Mutating a nanobody against 4-hydroxyphenylacetate 3-monooxygenase reductase

The target is the reductase component of 4-hydroxyphenylacetate 3-monooxygenase, or possibly one domain of it.

Target sequence: MPVLDPKQLAFRNAMAHMTAAVNVITSNGPAGRCGITATAVCSVTDSPPTLMVCVNRNSALNPVFKGNGQLCINVLGGEHEDVARHFAGMTGVAMDQRFGLHPWRDGRQALPVLEDALASLQGRITEVQEIGTHSVMLVELDEISVREQGDSLVYFSRCFHRLQHPCPAA

The site spans helices, strands and loops, including the N-terminal tail, and mixes arginines with nonpolar surface.

Starting nanobody: DVQLVESGGGVVQPGGSLRLSCVASGYTSEIYYMGWYRQAPGKEREKVAHIGRNGPDSYADSAKGRFTISRDESKNTVYLQMNSLRPEDTAAYYCRAIEADDFGFYWGQGTLVTVSS

The two are predicted to dock like this:
């Protein structure tokens, strides 16, 4: 067994304290239809609107995203913990069946889009950089939809939490 | 990376018992869930049982009351105790792990269980 690196352990524990929005990243195209629950999504710039997402290189879906060259980030609302669990593989539901358990629509170029997501961000992968165990994918966004109201689903301390909306007024 | 190695499969008579083991190695400190899946010839792989940090999480309907999943943290090992085995339990049994940090999946190579007279 490899010896555990104390710095790697400290890093994982620190990231567990960094509260993050929960997303389902979906794709479709020549390599097939898929989706994966993820928190490693970050805004890069709005000129043009660009995100980055990080996908584990050992995931069977990593080459699917790369082969399709496009994806949708579906920002989950507080009511979507079951969606998050399905696409994280926690429920044992097969990939194709997961898309039948909630209302999904075809977006641009048949990207799966969650109909009641807090936001959906559809785009093209413009650059991929391999760093350690992950691929960093830059995604230039072509279509953005935002729901006006809803609770957020967040991940903190390795648990899902529902964050209530609206924020109290001053 | 995490590696998973299954053992304990074999041939058993209907009504018999088997205990499967799955030993995890590599970077295992934040495994969220472990579980057993099975695949009969010509069929899709299906969940049998999952176990999380707080003990058994869920069982497939076909496994309830007959199979027990358990974990030995000191040996990084997950077990599936299979009792009252039936011919329809014949399948390759696979161990799976899900890590908490990015929900990555890891599969073992499988162990064959055959239930026949």
């Amino acid at each position: 067994m490899p010896v555990l690196d104390p710095k790697q352990l400290a890093f994982r524990n620190a990231m567990a304290h960094m509260t993050a929005a929960v997303n389902v990243i979906t794709s479709n195209g020549p390599a097939g239809r898929c989706g994966i629950t993820a928190t490693a999504v970050c805004s890069v710039t709005d000129s043009p609107p660009t995100l980055m997402v990080c996908v584990n290189r050992n995931s069977a879906l990593n080459p699917v995203f790369k082969g399709n060259g496009q994806l949708c980030i579906n920002v989950l609302g507080g009511e979507h913990e079951d969606v998050a669990r399905h696409f994280a593989g926690m429920t044992g539901v097969a990939m194709d069946q997961r898309f039948g358990l909630h209302p999904w629509r075809d977006g641009r170029q048949a990207l799966p889009v969650l109909e009641d997501a807090l936001a959906s961000l559809q785009g093209r992968i413009t650059e991929v950089q391999e760093i350690g165990t992950h691929s960093v994918m830059l995604v230039e966004l072509d279509e953005i939809s935002v729901r006006e109201q809803g609770d957020s689903l967040v991940y903190f301390s390795r648990c899902f939490h529902r964050l209530q909306h609206p924020c109290p007024a001053a | 990376d995490v590696q998973l190695v299954e053992s304990g499969g074999g041939v058993v008579q209907p009504g018999g018992s088997l205990r499967l083991s799955c030993v995890a190695s590599g970077y295992t400190s934040e495994i969220y869930y472990m579980g057993w899946y099975r695949q009969a010839p010509g069929k899709e792989r299906e969940k049998v049982a999952h176990i999380g940090r707080n003990g058994p999480d869920s069982y497939a309907d076909s496994a309830k009351g007959r199979f027990t999943i358990s974990r030995d943290e000191s040996k990084n090992t997950v077990y599936l105790q299979m009792n009252s085995l039936r011919p329809e339990d014949t399948a390759a049994y696979y161990c799976r792990a899900i890590e908490a940090d990015d929900f990555g999946f890891y599969w073992g190579q499988g162990t064959l269980v055959t239930v026949s007279s």

Numbering is sequential along each chain and follows no antibody scheme. Target residues are labelled as such, and all others are the nanobody's. Initially, CDR3 reaches target R12, M90, Y155 and R158, with further contacts from CDR1, CDR2 and the framework. All structures and outcomes here are computed predictions, untested by experiment. Each mutant is compared with the working design, the best so far, from which it is made.

1. D101→Y + D102→T changes two CDR3 aspartates: D101 forms salt bridges with target R12 and R158, and D102 hydrogen-bonds to target H134. The modelled interaction gets weaker, and no reliable pose emerges. Losing negative charge beside the arginines is a plausible cause, though the two mutations cannot be separated.

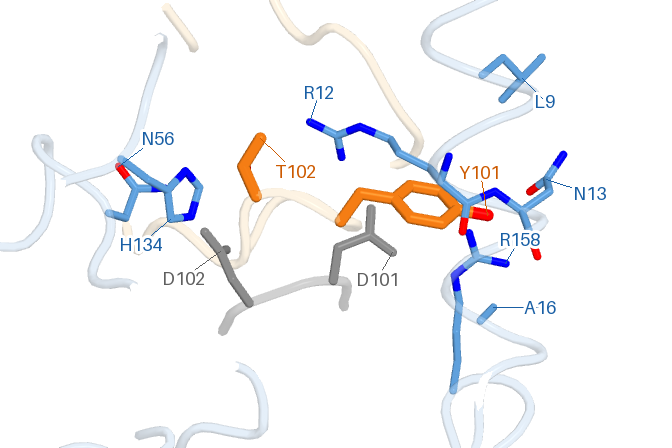
D101→Y + D102→T overlaid on the earlier pose near target R12, H134 and R158, with old side chains gray, new ones orange and target residues blue. Here and below, any dashes link polar atoms that lie close in one sampled model; only those that persist from model to model count as bonds in the text.

2. A100→F enlarges a CDR3 residue that rests against target R158 and hydrogen-bonds through its backbone to target Y155. The result is a weaker modelled interaction, with the nanobody's placement uncertain. A backbone held so close probably leaves little room for a ring.

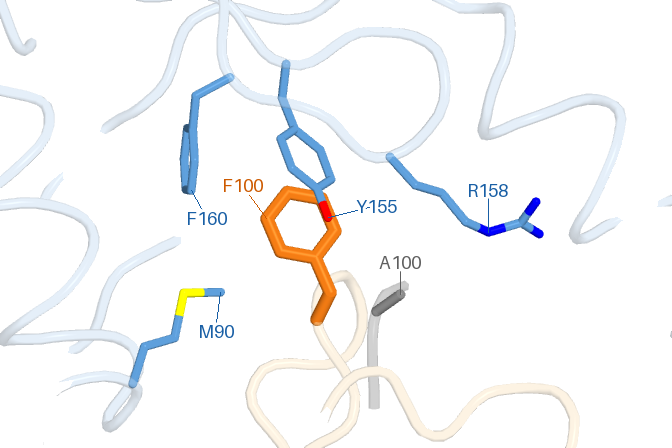
A100→F overlaid on the earlier pose beside target Y155 and R158.

3. S29→P replaces a CDR1 serine that has no steady target contact. The modelled interaction becomes much stronger, making this the working design. P29 lies against target P2, L4 and R12, and V2 gains a backbone hydrogen bond to target M1, although some contacts elsewhere lapse. Proline may stiffen CDR1 while offering the target's tail a nonpolar surface.

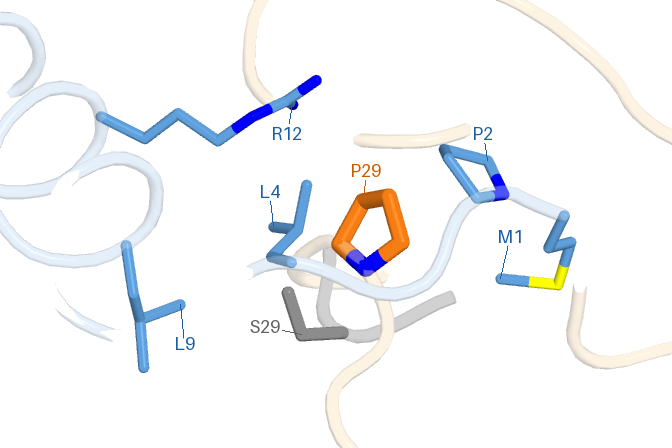
S29→P with target P2, L4 and R12.

4. Y33→W + N54→S + G104→V alters CDR1, CDR2 and CDR3, respectively. Y33 touches target M90 and hydrogen-bonds to its backbone, while N54 and G104 lack stable partners. The modelled interaction strengthens, and all three mutations carry forward. In a shifted pose, W33 meets target M90 and R158, V104 meets target N56, N58 and S59, and S54 stays free. Added packing may explain the gain, but no single mutation can be credited.

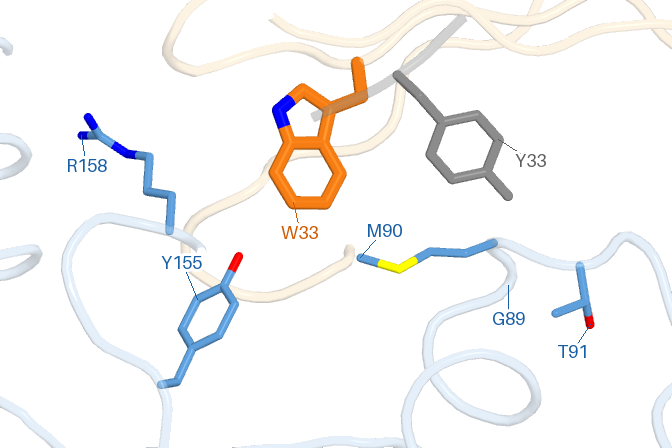
Y33→W with target M90 and R158.

5. R96→I + D102→E changes CDR3, where R96 hydrogen-bonds to the backbone of target G89, and D102 to target N56 and H134. This weakens the modelled interaction. E102 keeps the aspartate's bonds, whereas I96 makes no lasting contact, so losing the arginine's hydrogen bond is the likelier cause.

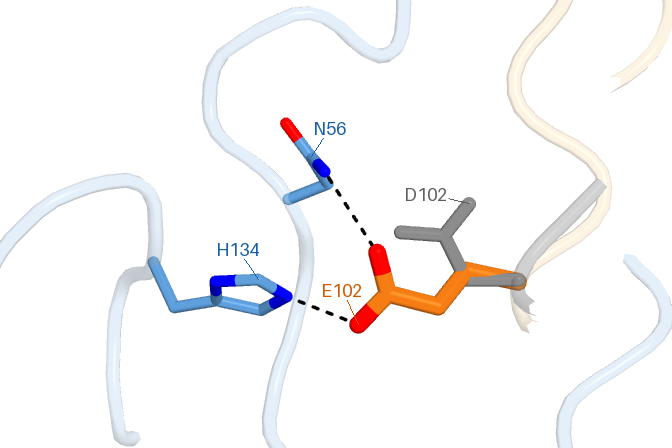
D102→E with target N56 and H134.

6. Y32→R + I98→L + D102→E spans CDR1 and CDR3. Y32 touches target M1 and bonds to the backbone of target P2, I98 touches target M90, and D102 bonds to target N56 and H134. The modelled interaction is far weaker, with no dependable pose. Added positive charge near an arginine-rich site, or altered packing at position 98, could contribute.

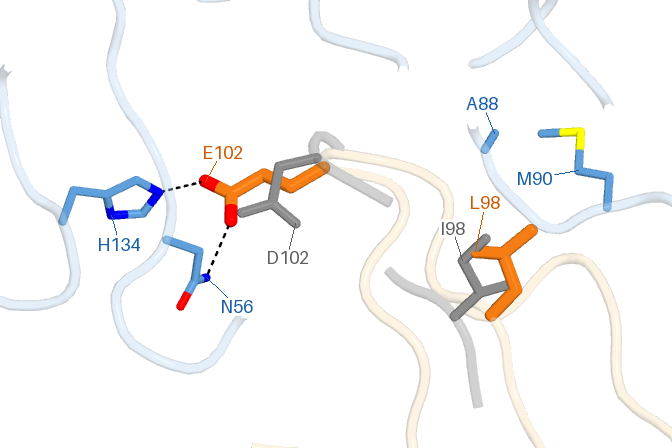
D102→E and I98→L with target N56, M90 and H134.

7. P56→K replaces a CDR2 proline with no regular partner on the target. The modelled interaction weakens. K56 finds no partner either, but the pose moves, gaining contacts with target L4 and R12 while H50 loses its packing against target M90. Local contacts do not explain the result.

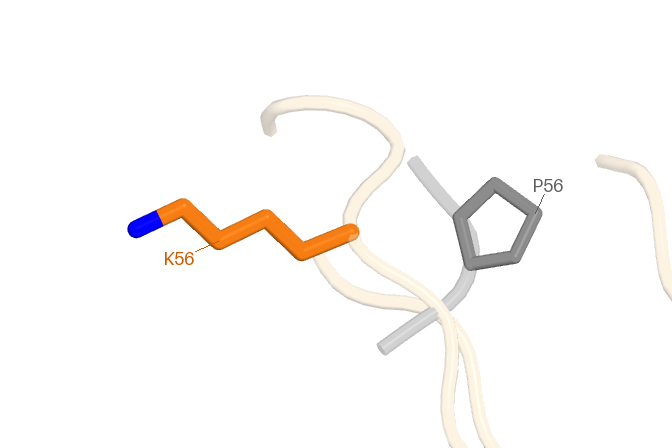
P56→K with the old nanobody overlaid on the new pose and no target residue close enough to draw.

8. G26→P + Y106→D changes a CDR1 glycine that grazes target M1 and V3, and a CDR3 tyrosine lying against target M1 and P2. A much weaker modelled interaction follows, and the pose is unresolved. Proline may distort CDR1, while aspartate removes a ring that probably supports the target's tail.

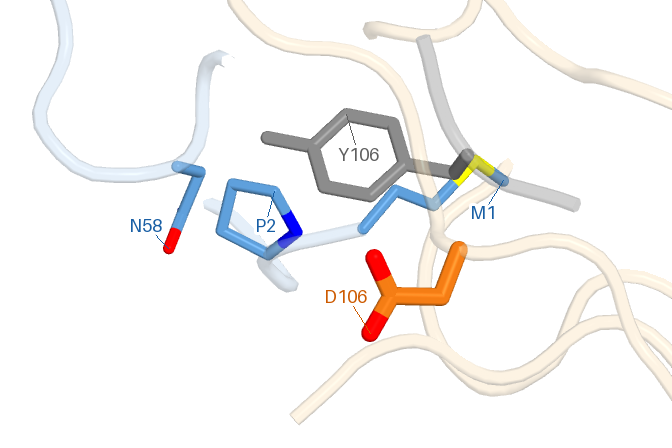
Y106→D overlaid on the earlier pose near target M1, P2 and N58.

9. T28→S trims a CDR1 residue that makes no consistent target contact. The modelled interaction is essentially unchanged, and the working design keeps threonine. Serine is equally unengaged, suggesting that the methyl group matters little.

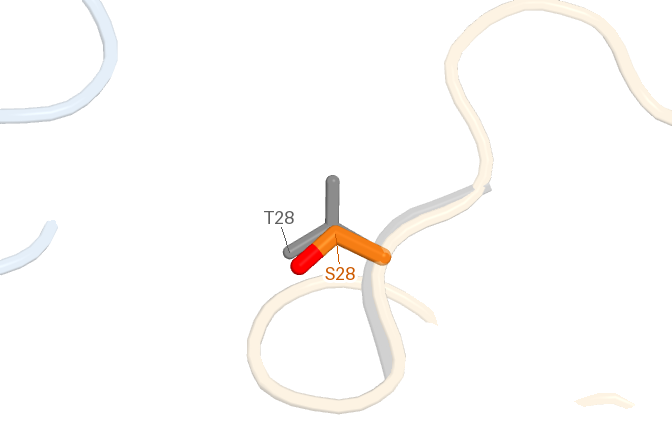
T28→S, with no target residue near enough to draw.

10. I31→F + E99→D alters a CDR1 residue nestled against target L4, L9 and R12, and a CDR3 residue salt-bridged to target R12. The modelled interaction gets weaker. F31 adds target N13 and R158 to its neighbours and D99 keeps the bridge, but Y32 leaves target M1 and F105 leaves target A88 and G89. The new sizes may disturb the wider fit.

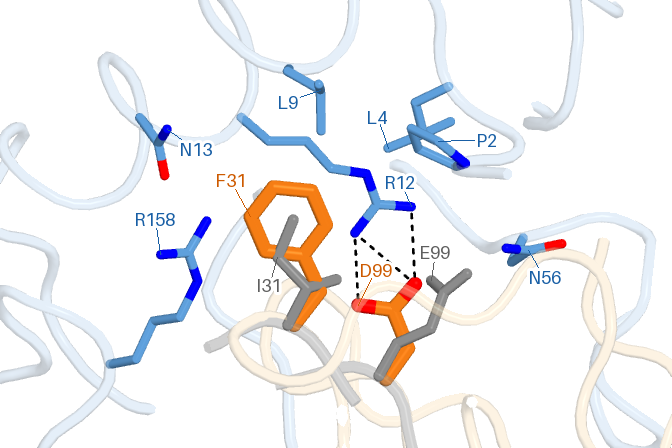
I31→F + E99→D with target L4, L9, R12, N13 and R158.

11. A100→F + F105→Y enlarges two CDR3 residues: A100 sits by target Y155 and R158, and F105 against target A88 and G89. The modelled interaction weakens sharply, leaving no trustworthy pose. Crowding at position 100 would fit mutant 2 as well, while the tyrosine's share is unknown.

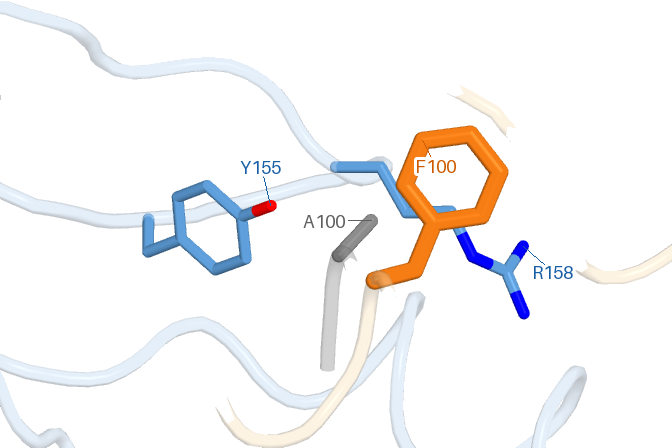
A100→F with target Y155 and R158.

12. I31→W + E99→Y + D101→W puts aromatics around target R12, which I31 touches and both acids pair with. D101 also pairs with target R158. The modelled interaction becomes much weaker. W31 meets both arginines, Y99 only brushes target R12, and W101 lies against target F11 and M15. This packing apparently cannot replace the salt bridges.

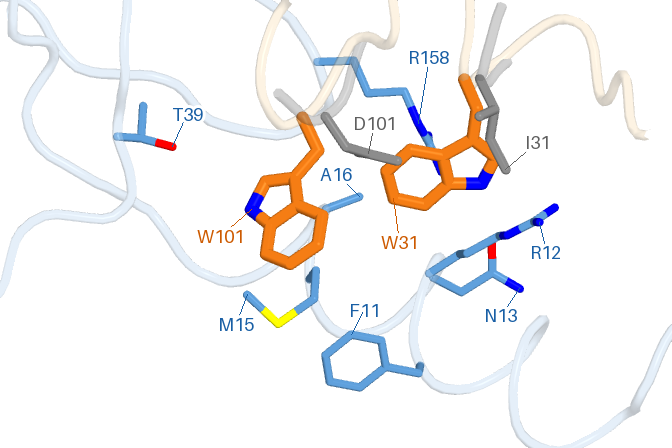
I31→W and D101→W with target F11, R12, M15 and R158.

13. Y32→Q + R96→L + F103→W changes the tyrosine at the target's tail, the arginine bonded to target G89, and a CDR3 ring seated among target T37, A88 and Y155. The modelled interaction is far weaker, and the nanobody cannot be placed reliably. Tryptophan may be too large for that seat, but the other substitutions could matter as much.

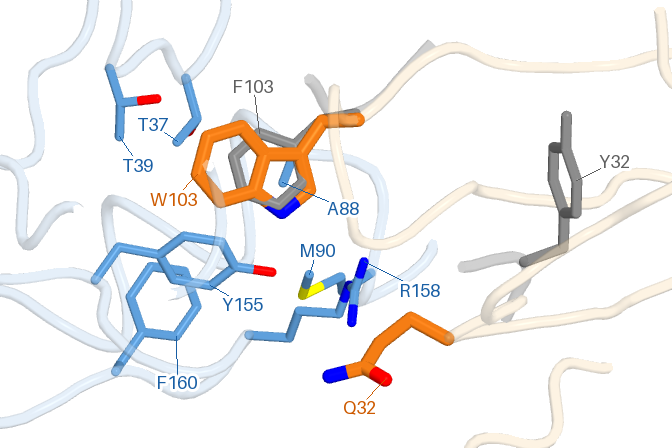
F103→W and Y32→Q with target T37, A88, M90 and Y155.

14. I98→W enlarges the CDR3 isoleucine resting on target M90. This alone greatly weakens the modelled interaction. W98 still reaches that methionine, but the pose shifts, and packing is lost between Y32 and target M1, H50 and target M90, and V104 and target N58. The bulky ring probably pushes the nanobody out of position.

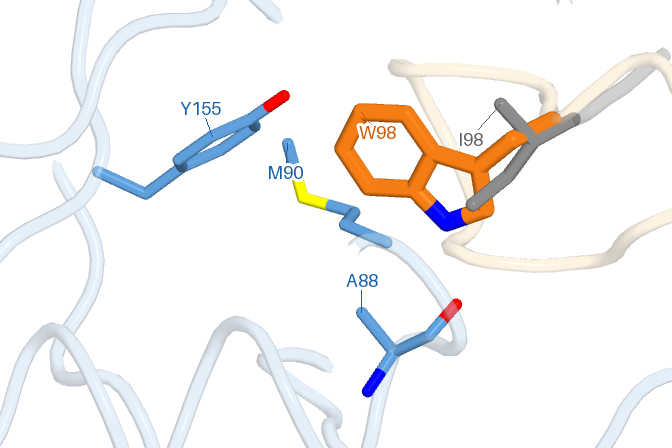
I98→W with target A88, M90 and Y155.

15. A100→D + Y106→D puts acids in CDR3 where alanine meets target Y155 and R158 and tyrosine meets target M1 and P2. The modelled interaction comes out much weaker, without a settled pose. Despite the nearby arginine, position 100 may be too tight for aspartate, and losing the tyrosine may hurt here as in mutant 8.

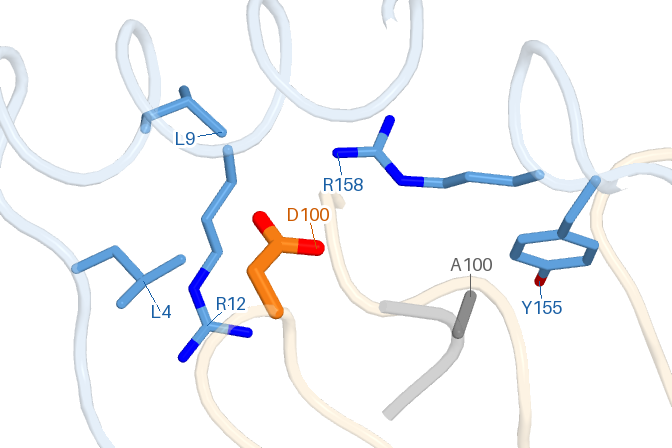
A100→D overlaid on the earlier pose near target R12, Y155 and R158.

16. W33→L + G52→E changes the CDR1 tryptophan touching target M90 and R158, and a CDR2 glycine with no stable contact. The modelled interaction gets stronger, and this becomes the working design. L33 stays on target M90, E52 forms a salt bridge with target R85, and the shifted pose brings P29 against target P2 and L4 while V104 leaves target N58 and S59. The new charge pair plausibly helps, though the smaller leucine may too.

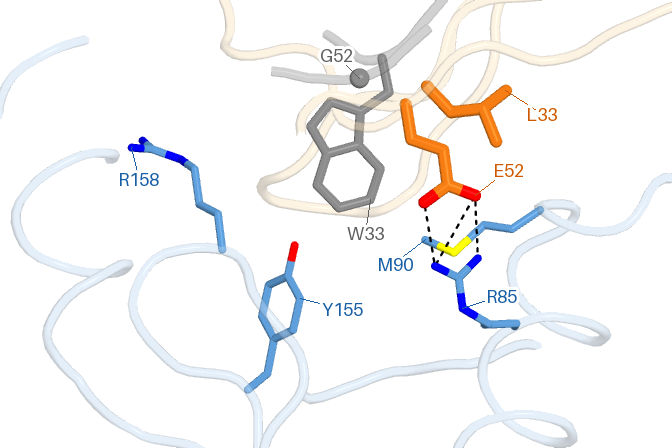
W33→L + G52→E with target R85, M90 and R158.

17. P29→G + L33→T + F103→P replaces three nonpolar residues. P29 touches target P2 and L4, L33 touches target M90, and F103 sits among target T37, A88, M90, Y155 and F160. The modelled interaction weakens greatly, and no clear pose remains. Lost hydrophobic packing and altered loop shapes are both likely contributors.

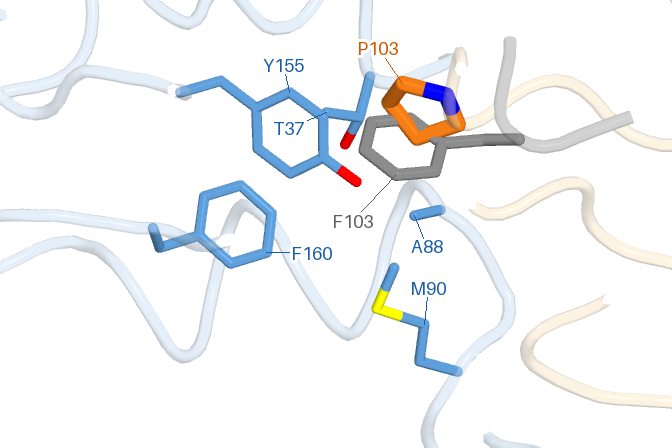
F103→P with target T37, A88, M90, Y155 and F160.

18. E99→F replaces the CDR3 glutamate paired with target R12. The modelled interaction is weaker. F99 makes no steady contact, and D102 loses its bond to target N56. As a lone mutation, this supports the value of the salt bridge at position 99.

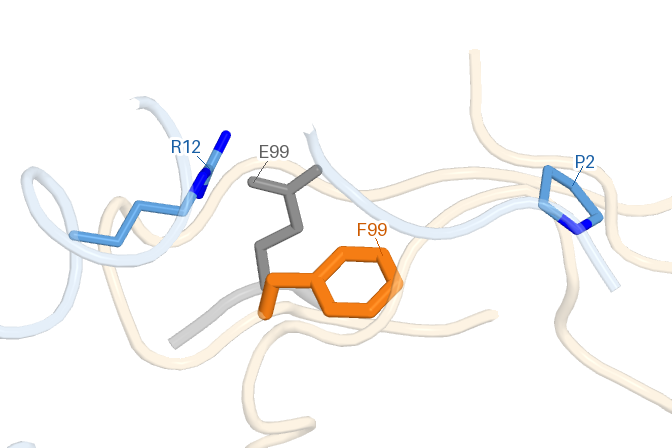
E99→F with target P2 and R12.

The best design overall is mutant 16, which differs from the start by S29→P + Y33→L + G52→E + N54→S + G104→V. Its modelled interaction is much stronger than the starting nanobody's, and its interface is predicted with confidence.

Final nanobody: DVQLVESGGGVVQPGGSLRLSCVASGYTPEIYLMGWYRQAPGKEREKVAHIERSGPDSYADSAKGRFTISRDESKNTVYLQMNSLRPEDTAAYYCRAIEADDFVFYWGQGTLVTVSS

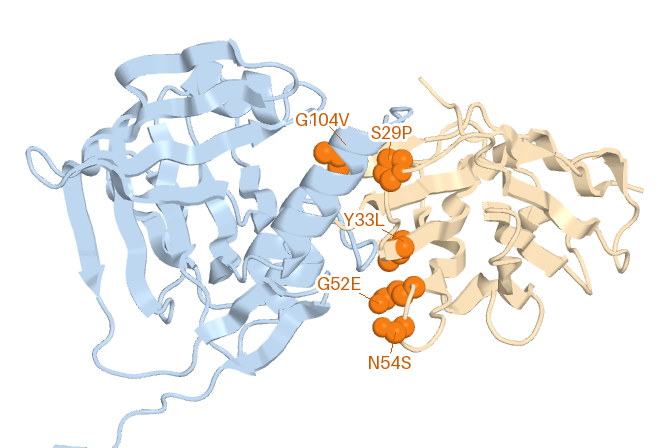
The whole final complex, with the target pale blue, the nanobody pale orange and side chains that differ from the start as orange spheres.

The predictions favor a binder that meets this target's arginines with acids: E99 at target R12, D101 at target R12 and R158, and probably E52 at target R85. They also favor closely fitted nonpolar side chains around target M90, supplied by Y32, L33, I98 and F103, whose ring also reaches target Y155 and F160. Hydrogen bonds border this patch, from R96 to target G89, H50 to target M90, and D102 to target N56 and H134. At the target's tail, proline at 29 is the clearest single predicted gain, with V2 and Y106 also in contact.

The predictions argue against bulky rings at 98 and 100 and against trading the acid at 99 for an aromatic. Less certainly, because those mutations came in groups, they discourage enlarging I31 or replacing R96, D101, F103 or Y106. Extra contacts at one position do not ensure a stronger modelled interaction if the rest of the interface has to give way.